The target, the bacterial sulfoxide reductase catalytic subunit YedY: MERLPPGQILTQRFPILTYGEEPEVSREAWRFALSGLVARPLTLTYEELLALPQVELTRDFHCVTRWSRLDVAWKGVRVRDLLERARPKEEAVAALVRSYGGYTTNLLLEDLLREDVILAHTLFGQPLPRERGGPVRLLVPHLYAWKSAKWVREIELLDHLELGFWERLGYHWRGDPWKEERFQEGPIPAASLRFRSRKEGP

The starting design, a 72-residue minibinder: NSERHYFAILAYLREVIQLQNDEIVEAVLKDVKNKKIDAKVLIKALREYIKREKNEELKAYARKIIKEVKKR

Predicted structure:
Amino acid sequence: MERLPPGQILTQRFPILTYGEEPEVSREAWRFALSGLVARPLTLTYEELLALPQVELTRDFHCVTRWSRLDVAWKGVRVRDLLERARPKEEAVAALVRSYGGYTTNLLLEDLLREDVILAHTLFGQPLPRERGGPVRLLVPHLYAWKSAKWVREIELLDHLELGFWERLGYHWRGDPWKEERFQEGPIPAASLRFRSRKEGP
Amino acid sequence: NSERHYFAILAYLREVIQLQNDEIVEAVLKDVKNKKIDAKVLIKALREYIKREKNEELKAYARKIIKEVKKR
């Protein structure tokens, strides 16, 4: 089984690619909300984030523009731990992730629940630099990097798929590197998501 | 929808051009050859990029990609 997803090229670098102006959010000003279809909405300051149980993960990083960096070392808080505290409602199937600066991306709730999805504040043992999404970014290592939202401020749980910024422009709604899901082909499966993500019954 | 593909391809190319990595460009050209990316849409997006880009080195790189698409 190959370590690189199809169509990826190994890099020893970790490129920083620019799209417009990058927001500047100090650690003191950073806030995060887990909201929407949860029984117990939560908010975190940066200090509160650091006081939660921390995990250190080494994961590969796959960009839709065909480069991959192996063995990227992160530290942060598991999103599944935050979700367990917030108690998603039964109808929650997806999320809209929002960043400072207005960026958005959508994710399935099942993708957010994976053990290696984190709010990352540390990269290679150092505070996460602003240009890489500091003070905190979402890390979703099993999907293409645009799903790992920089400068993350909110995860809102929804009972439907609401597309984020790149997905509305035509990037794939999910972005699985192992399926080469770069661009959207065919219809968005909003109805199918509801059936798959909900317990079905009369 | 070709319109959604156009804007996505434009955003995608913006990043590819900034990387200036010929190996990545070869992979993009393979996608064109295999009809995963429509050649006309790609050229249209590259021309839009060139129209708006100020950096002459990046513009030259984008023009190089257009040449390669047309050659193949």

The site consisted mostly of loops. The binder's first helix ran from target L169, G170, Y171 and F183, past V64 and T65, to P15, L17 and Y19. Its second helix lay against target I9 and R66. All structures and binding outcomes here came from computation, and none was measured. Each design was made by mutating the best binder so far, called the parent.

From what the model said, R4→A + A8→Q likely diminished binding greatly. In the parent, binder R4 only grazed the target, whereas A8 nestled against target G170, Y171 and F183 and made a backbone hydrogen bond with L169. The mutant could not be placed reliably on the target. Glutamine was probably too large for that close approach, although it was not tested alone.

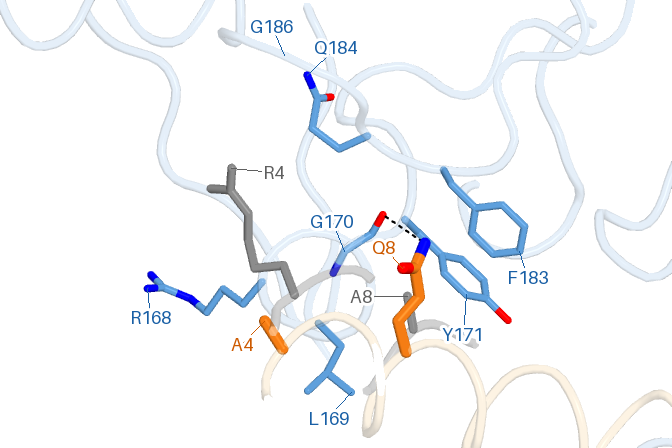
A8→Q + R4→A near target L169, G170, Y171 and F183, with old side chains gray, new ones orange and target residues blue. Throughout, dashed lines are the polar contacts of just the one model drawn; the text counts only contacts that most of the models share.

For A8→S + I24→V, the prediction was a severe impairment. Serine kept the neighbors of binder A8 but lost the backbone hydrogen bond to target L169. The shorter valine gave up isoleucine's packing against target I9 and R66, and binder Y12 switched its hydrogen bond from target R66 to R182. Either mutation could have unsettled the fit.

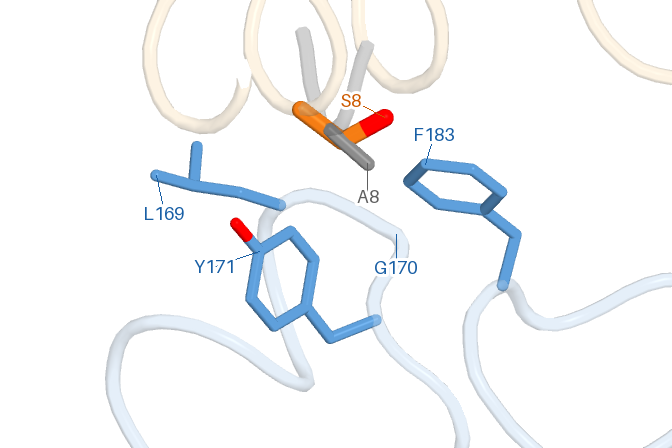
A8→S beside target L169, G170, Y171 and F183.

The binder was altered by F7→L, and its modelled grip stayed about as it was. Both side chains rested on target L169, suggesting that this contact did not need an aromatic ring. The starting design remained the parent.

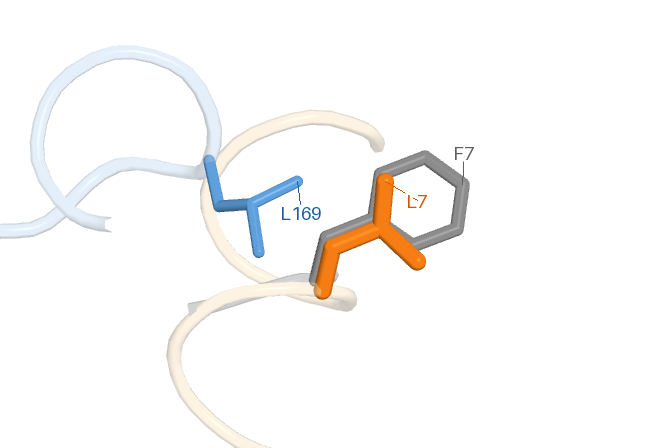
F7→L beside target L169.

The E23→V + D31→A variant was expected to bind far more weakly than the parent. Valine still touched target I9, as glutamate had, but alanine could not replace the salt bridge from binder D31 to target R66. Losing that charge pair seemed the likelier cause.

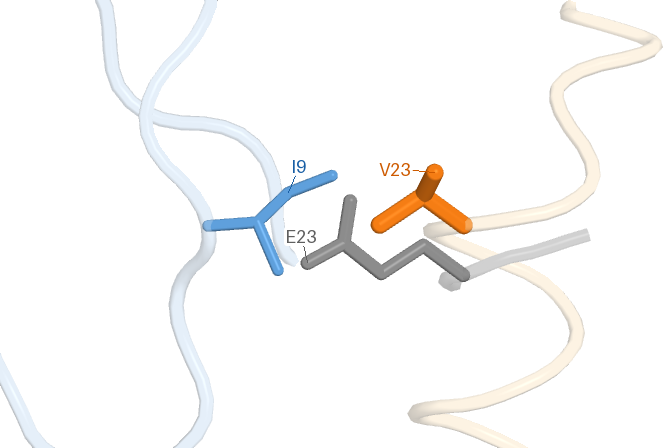
E23→V beside target I9.

In silico, the affinity of E15→M + Q18→L declined relative to the parent. Methionine kept glutamate's contacts with target L17 and T65 and also reached P15. Leucine, with no polar side-chain group, lost glutamine's hydrogen bond to the backbone of target T18 and found no lasting partner. Binder V16 and L19 also lost some packing, so the added hydrophobic surface apparently did not repay the losses.

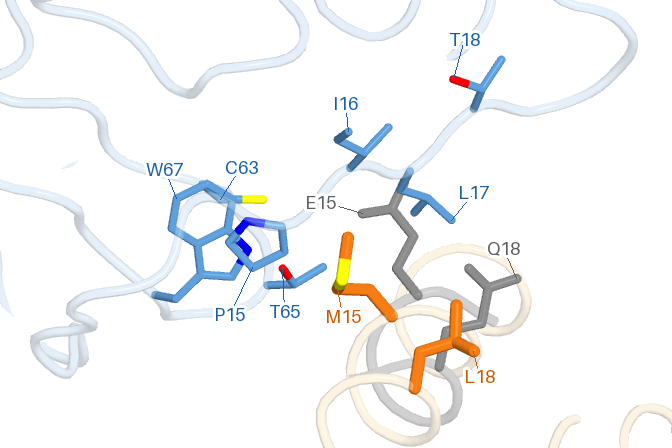
E15→M + Q18→L near target P15, L17, T18 and T65.

According to the model, H5→F likely diminished binding. Histidine had hydrogen-bonded to the backbone of target Q184, while phenylalanine leaned on target F183 instead. The salt bridge between binder K36 and target E180 also disappeared. The nonpolar ring may have been a poor exchange for those polar contacts.

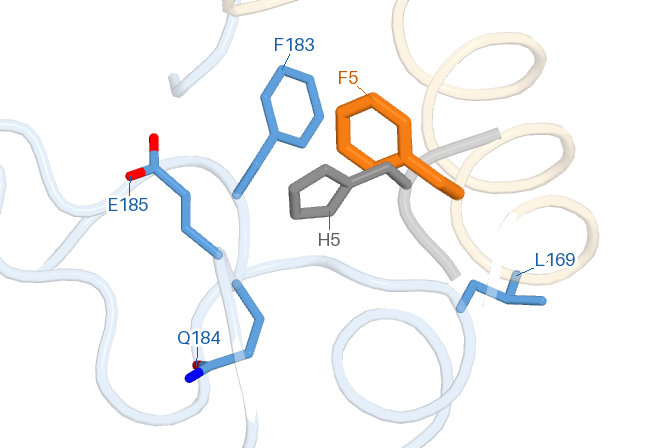
H5→F near target L169, F183, Q184 and E185.

L42→F was computed to be a probable improvement, and it became the parent. This position in the binder's third helix had no lasting target contact before or after, and binder Y12 lost its hydrogen bond to target R66. The contacts did not explain the gain, though altered packing within the binder was a possibility.

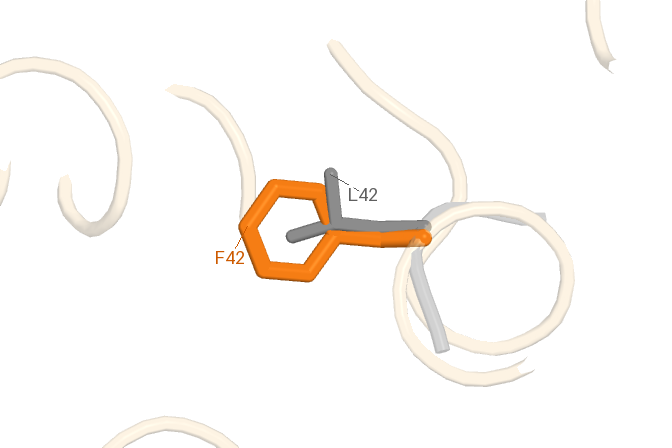
L42→F, with no target residue close enough to be drawn.

The new parent was altered by E23→I + I37→V, which loosened its predicted grip. Isoleucine at position 23 preserved the contact with target I9, but shortening binder loop residue 37 removed its contact with target F183. That lost packing may have mattered, as may the removal of the charge at position 23.

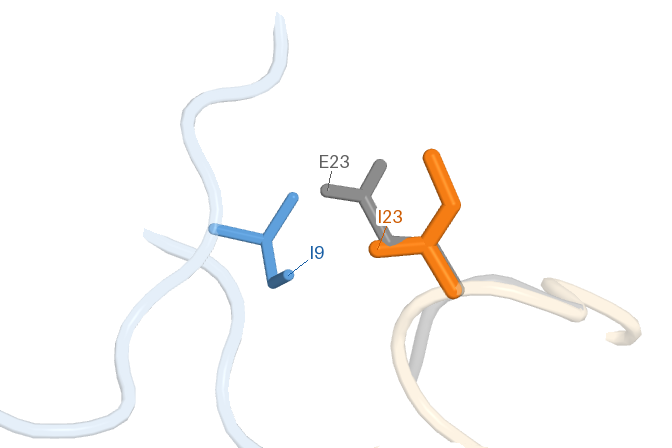
E23→I beside target I9.

Much weaker binding than the parent's was expected of R4→W + E15→L + L19→M. Tryptophan found no stable contact where arginine had brushed the target. Binder position 15 still met target L17 and T65, and position 19 still met target P15, L17 and W67. These largely unchanged contacts left the size of the drop unexplained.

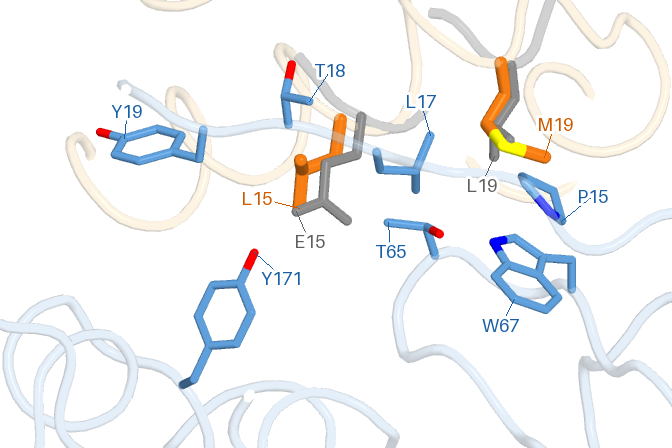
L19→M + E15→L near target P15, L17, Y19, T65 and W67.

In silico, the affinity of H5→L + E15→D + A27→L improved over the parent, and all three mutations were carried forward. Leucine 5 traded the hydrogen bond to target Q184 for packing on G170 and F183. Aspartate 15 kept target L17 and T65 and added a hydrogen bond to Y19, while leucine 27 lay against target R66 as alanine had. Binder R4 also gained a hydrogen bond to the backbone of target E185. Any of these changes could have contributed.

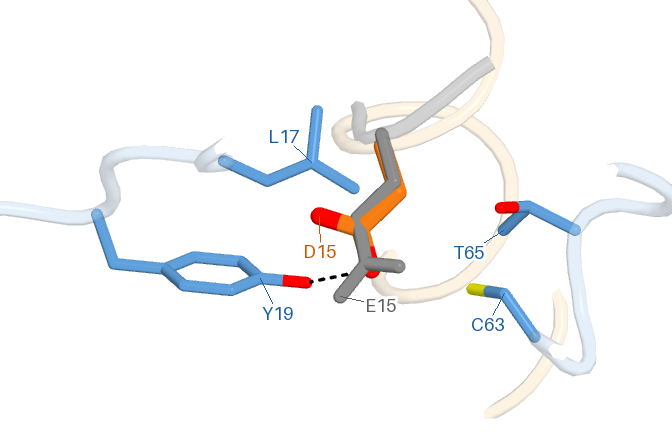
E15→D near target L17, Y19, C63 and T65.

The model indicated that I9→Y likely had little effect on binding, and it was not kept. Both binder side chains packed against target F183, so there seemed to be room for a ring but no reward for it.

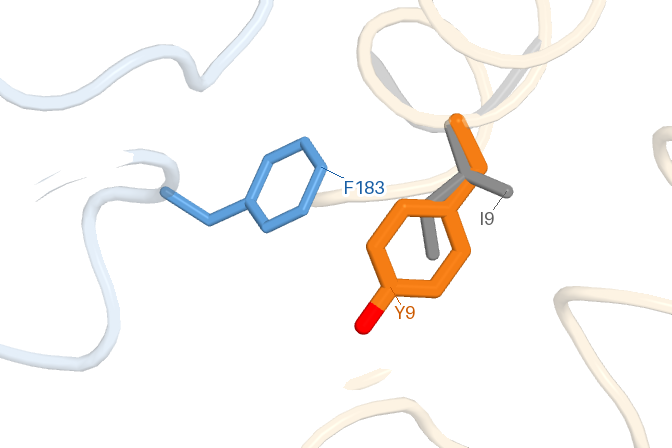
Binder I9→Y beside target F183.

For D15→W + D31→W + I37→M, the forecast was a probable impairment. Tryptophan 15 spread onto target V64, W166 and Y171 but gave up the hydrogen bond to Y19. Tryptophan 31 exchanged the salt bridge with target R66 for contact with F183, which binder residue 37 no longer reached. Binder R4 also lost its hydrogen bonds to the target backbone. The broader packing and some new polar contacts elsewhere apparently did not compensate.

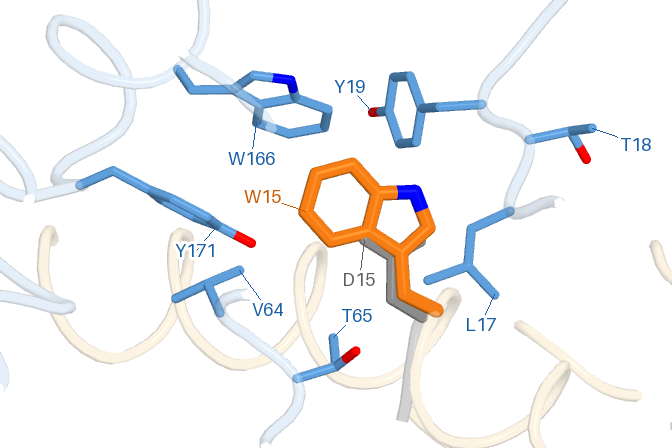
D15→W among target L17, Y19, V64, T65, W166 and Y171.

Altering the binder by R4→A + Q18→K + E23→L loosened its modelled hold. Alanine lost arginine's hydrogen bonds to the backbone of target Q184 and E185, lysine lost glutamine's bond to target T18, and leucine only skimmed target I9. With contacts fading at every mutated position, no single mutation could be blamed.

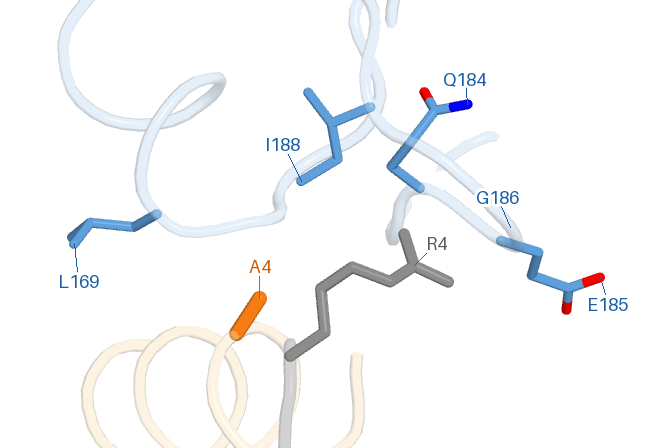
R4→A near target L169, Q184, E185 and G186.

The I24→L variant was predicted to bind more weakly than the parent. Leucine retained target I9 and R66, and nearby binder L27 gained packing. Farther away, however, binder A8 lost its backbone bond to target L169, binder Y12 left target Y171, and binder L19 left target L17. Moving a side-chain branch on the second helix seemed enough to shift the seating of the first.

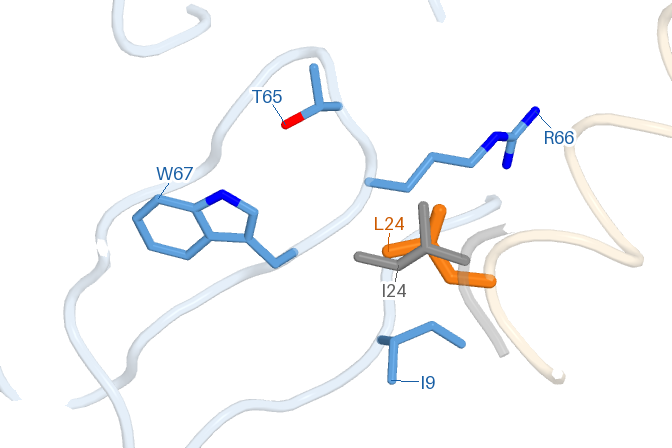
I24→L near target I9, T65, R66 and W67.

The computed affinity of L5→N + F7→G improved over the parent, and both mutations were kept. Asparagine preserved leucine's packing on target G170 and F183 while restoring the hydrogen bond to the backbone of Q184. Glycine gave up most of the contact with target L169, and binder R4 lost its bonds to target Q184 and E185. Combining packing and hydrogen bonding at position 5 plausibly helped, but its share could not be separated from glycine's.

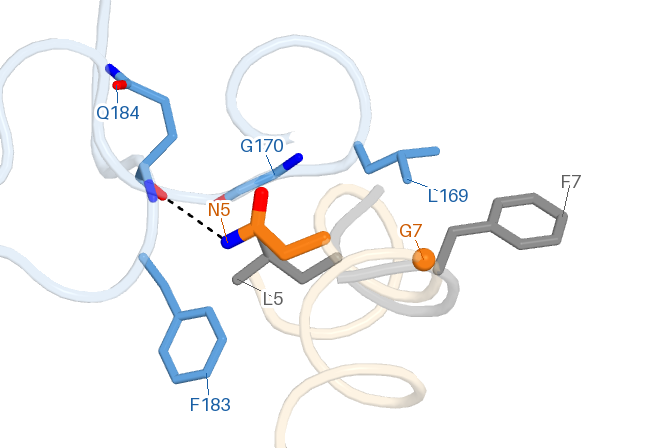
L5→N + F7→G near target L169, G170, F183 and Q184.

That design was the best overall and was predicted to bind far better than the start, with a confidently modelled interface. It carried H5→N + F7→G + E15→D + A27→L + L42→F.

Its sequence: NSERNYGAILAYLRDVIQLQNDEIVELVLKDVKNKKIDAKVFIKALREYIKREKNEELKAYARKIIKEVKKR

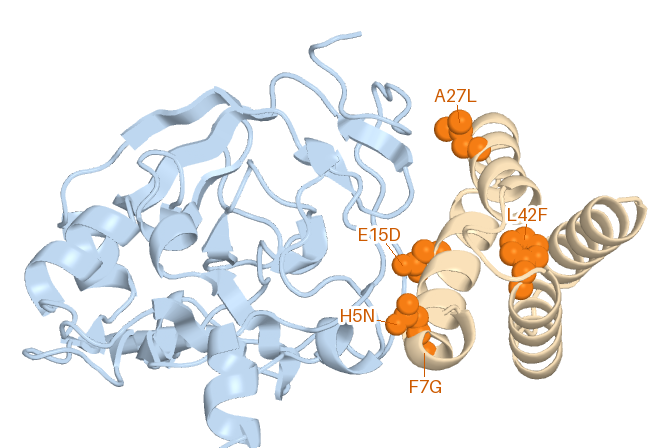
The final complex, with the target pale blue, the binder pale orange and side chains that differ from the start as orange spheres.

Taken together, the predictions favored a first helix seated close against target L169, G170, Y171 and F183. In the best binder, this meant a small alanine at position 8, an asparagine at 5 that both packed and hydrogen-bonded, and a side chain at 9 able to cover target F183. Binder Y12 spanned target V64, T65, Y171 and F183 and again hydrogen-bonded to R66, while hydrophobic binder V16 and L19 continued the contact toward target W67. The short acidic D15 belonged to the favored binders, although its bond to target Y19 was absent from the final model. Position 7 did not need a large side chain.

On the second helix, the predictions favored isoleucine at 24 and retained leucine at 27, both against target I9 and R66, with acidic binder D31 pairing with that arginine. Away from the interface, they preferred phenylalanine at 42. The clearest changes to avoid were phenylalanine at 5 and leucine at 24, each tested alone. Combined mutations also argued, less directly, against enlarging residue 8, placing hydrophobic side chains at 15 or 23, replacing binder R4, Q18 or I37, and removing the negative charge at 31.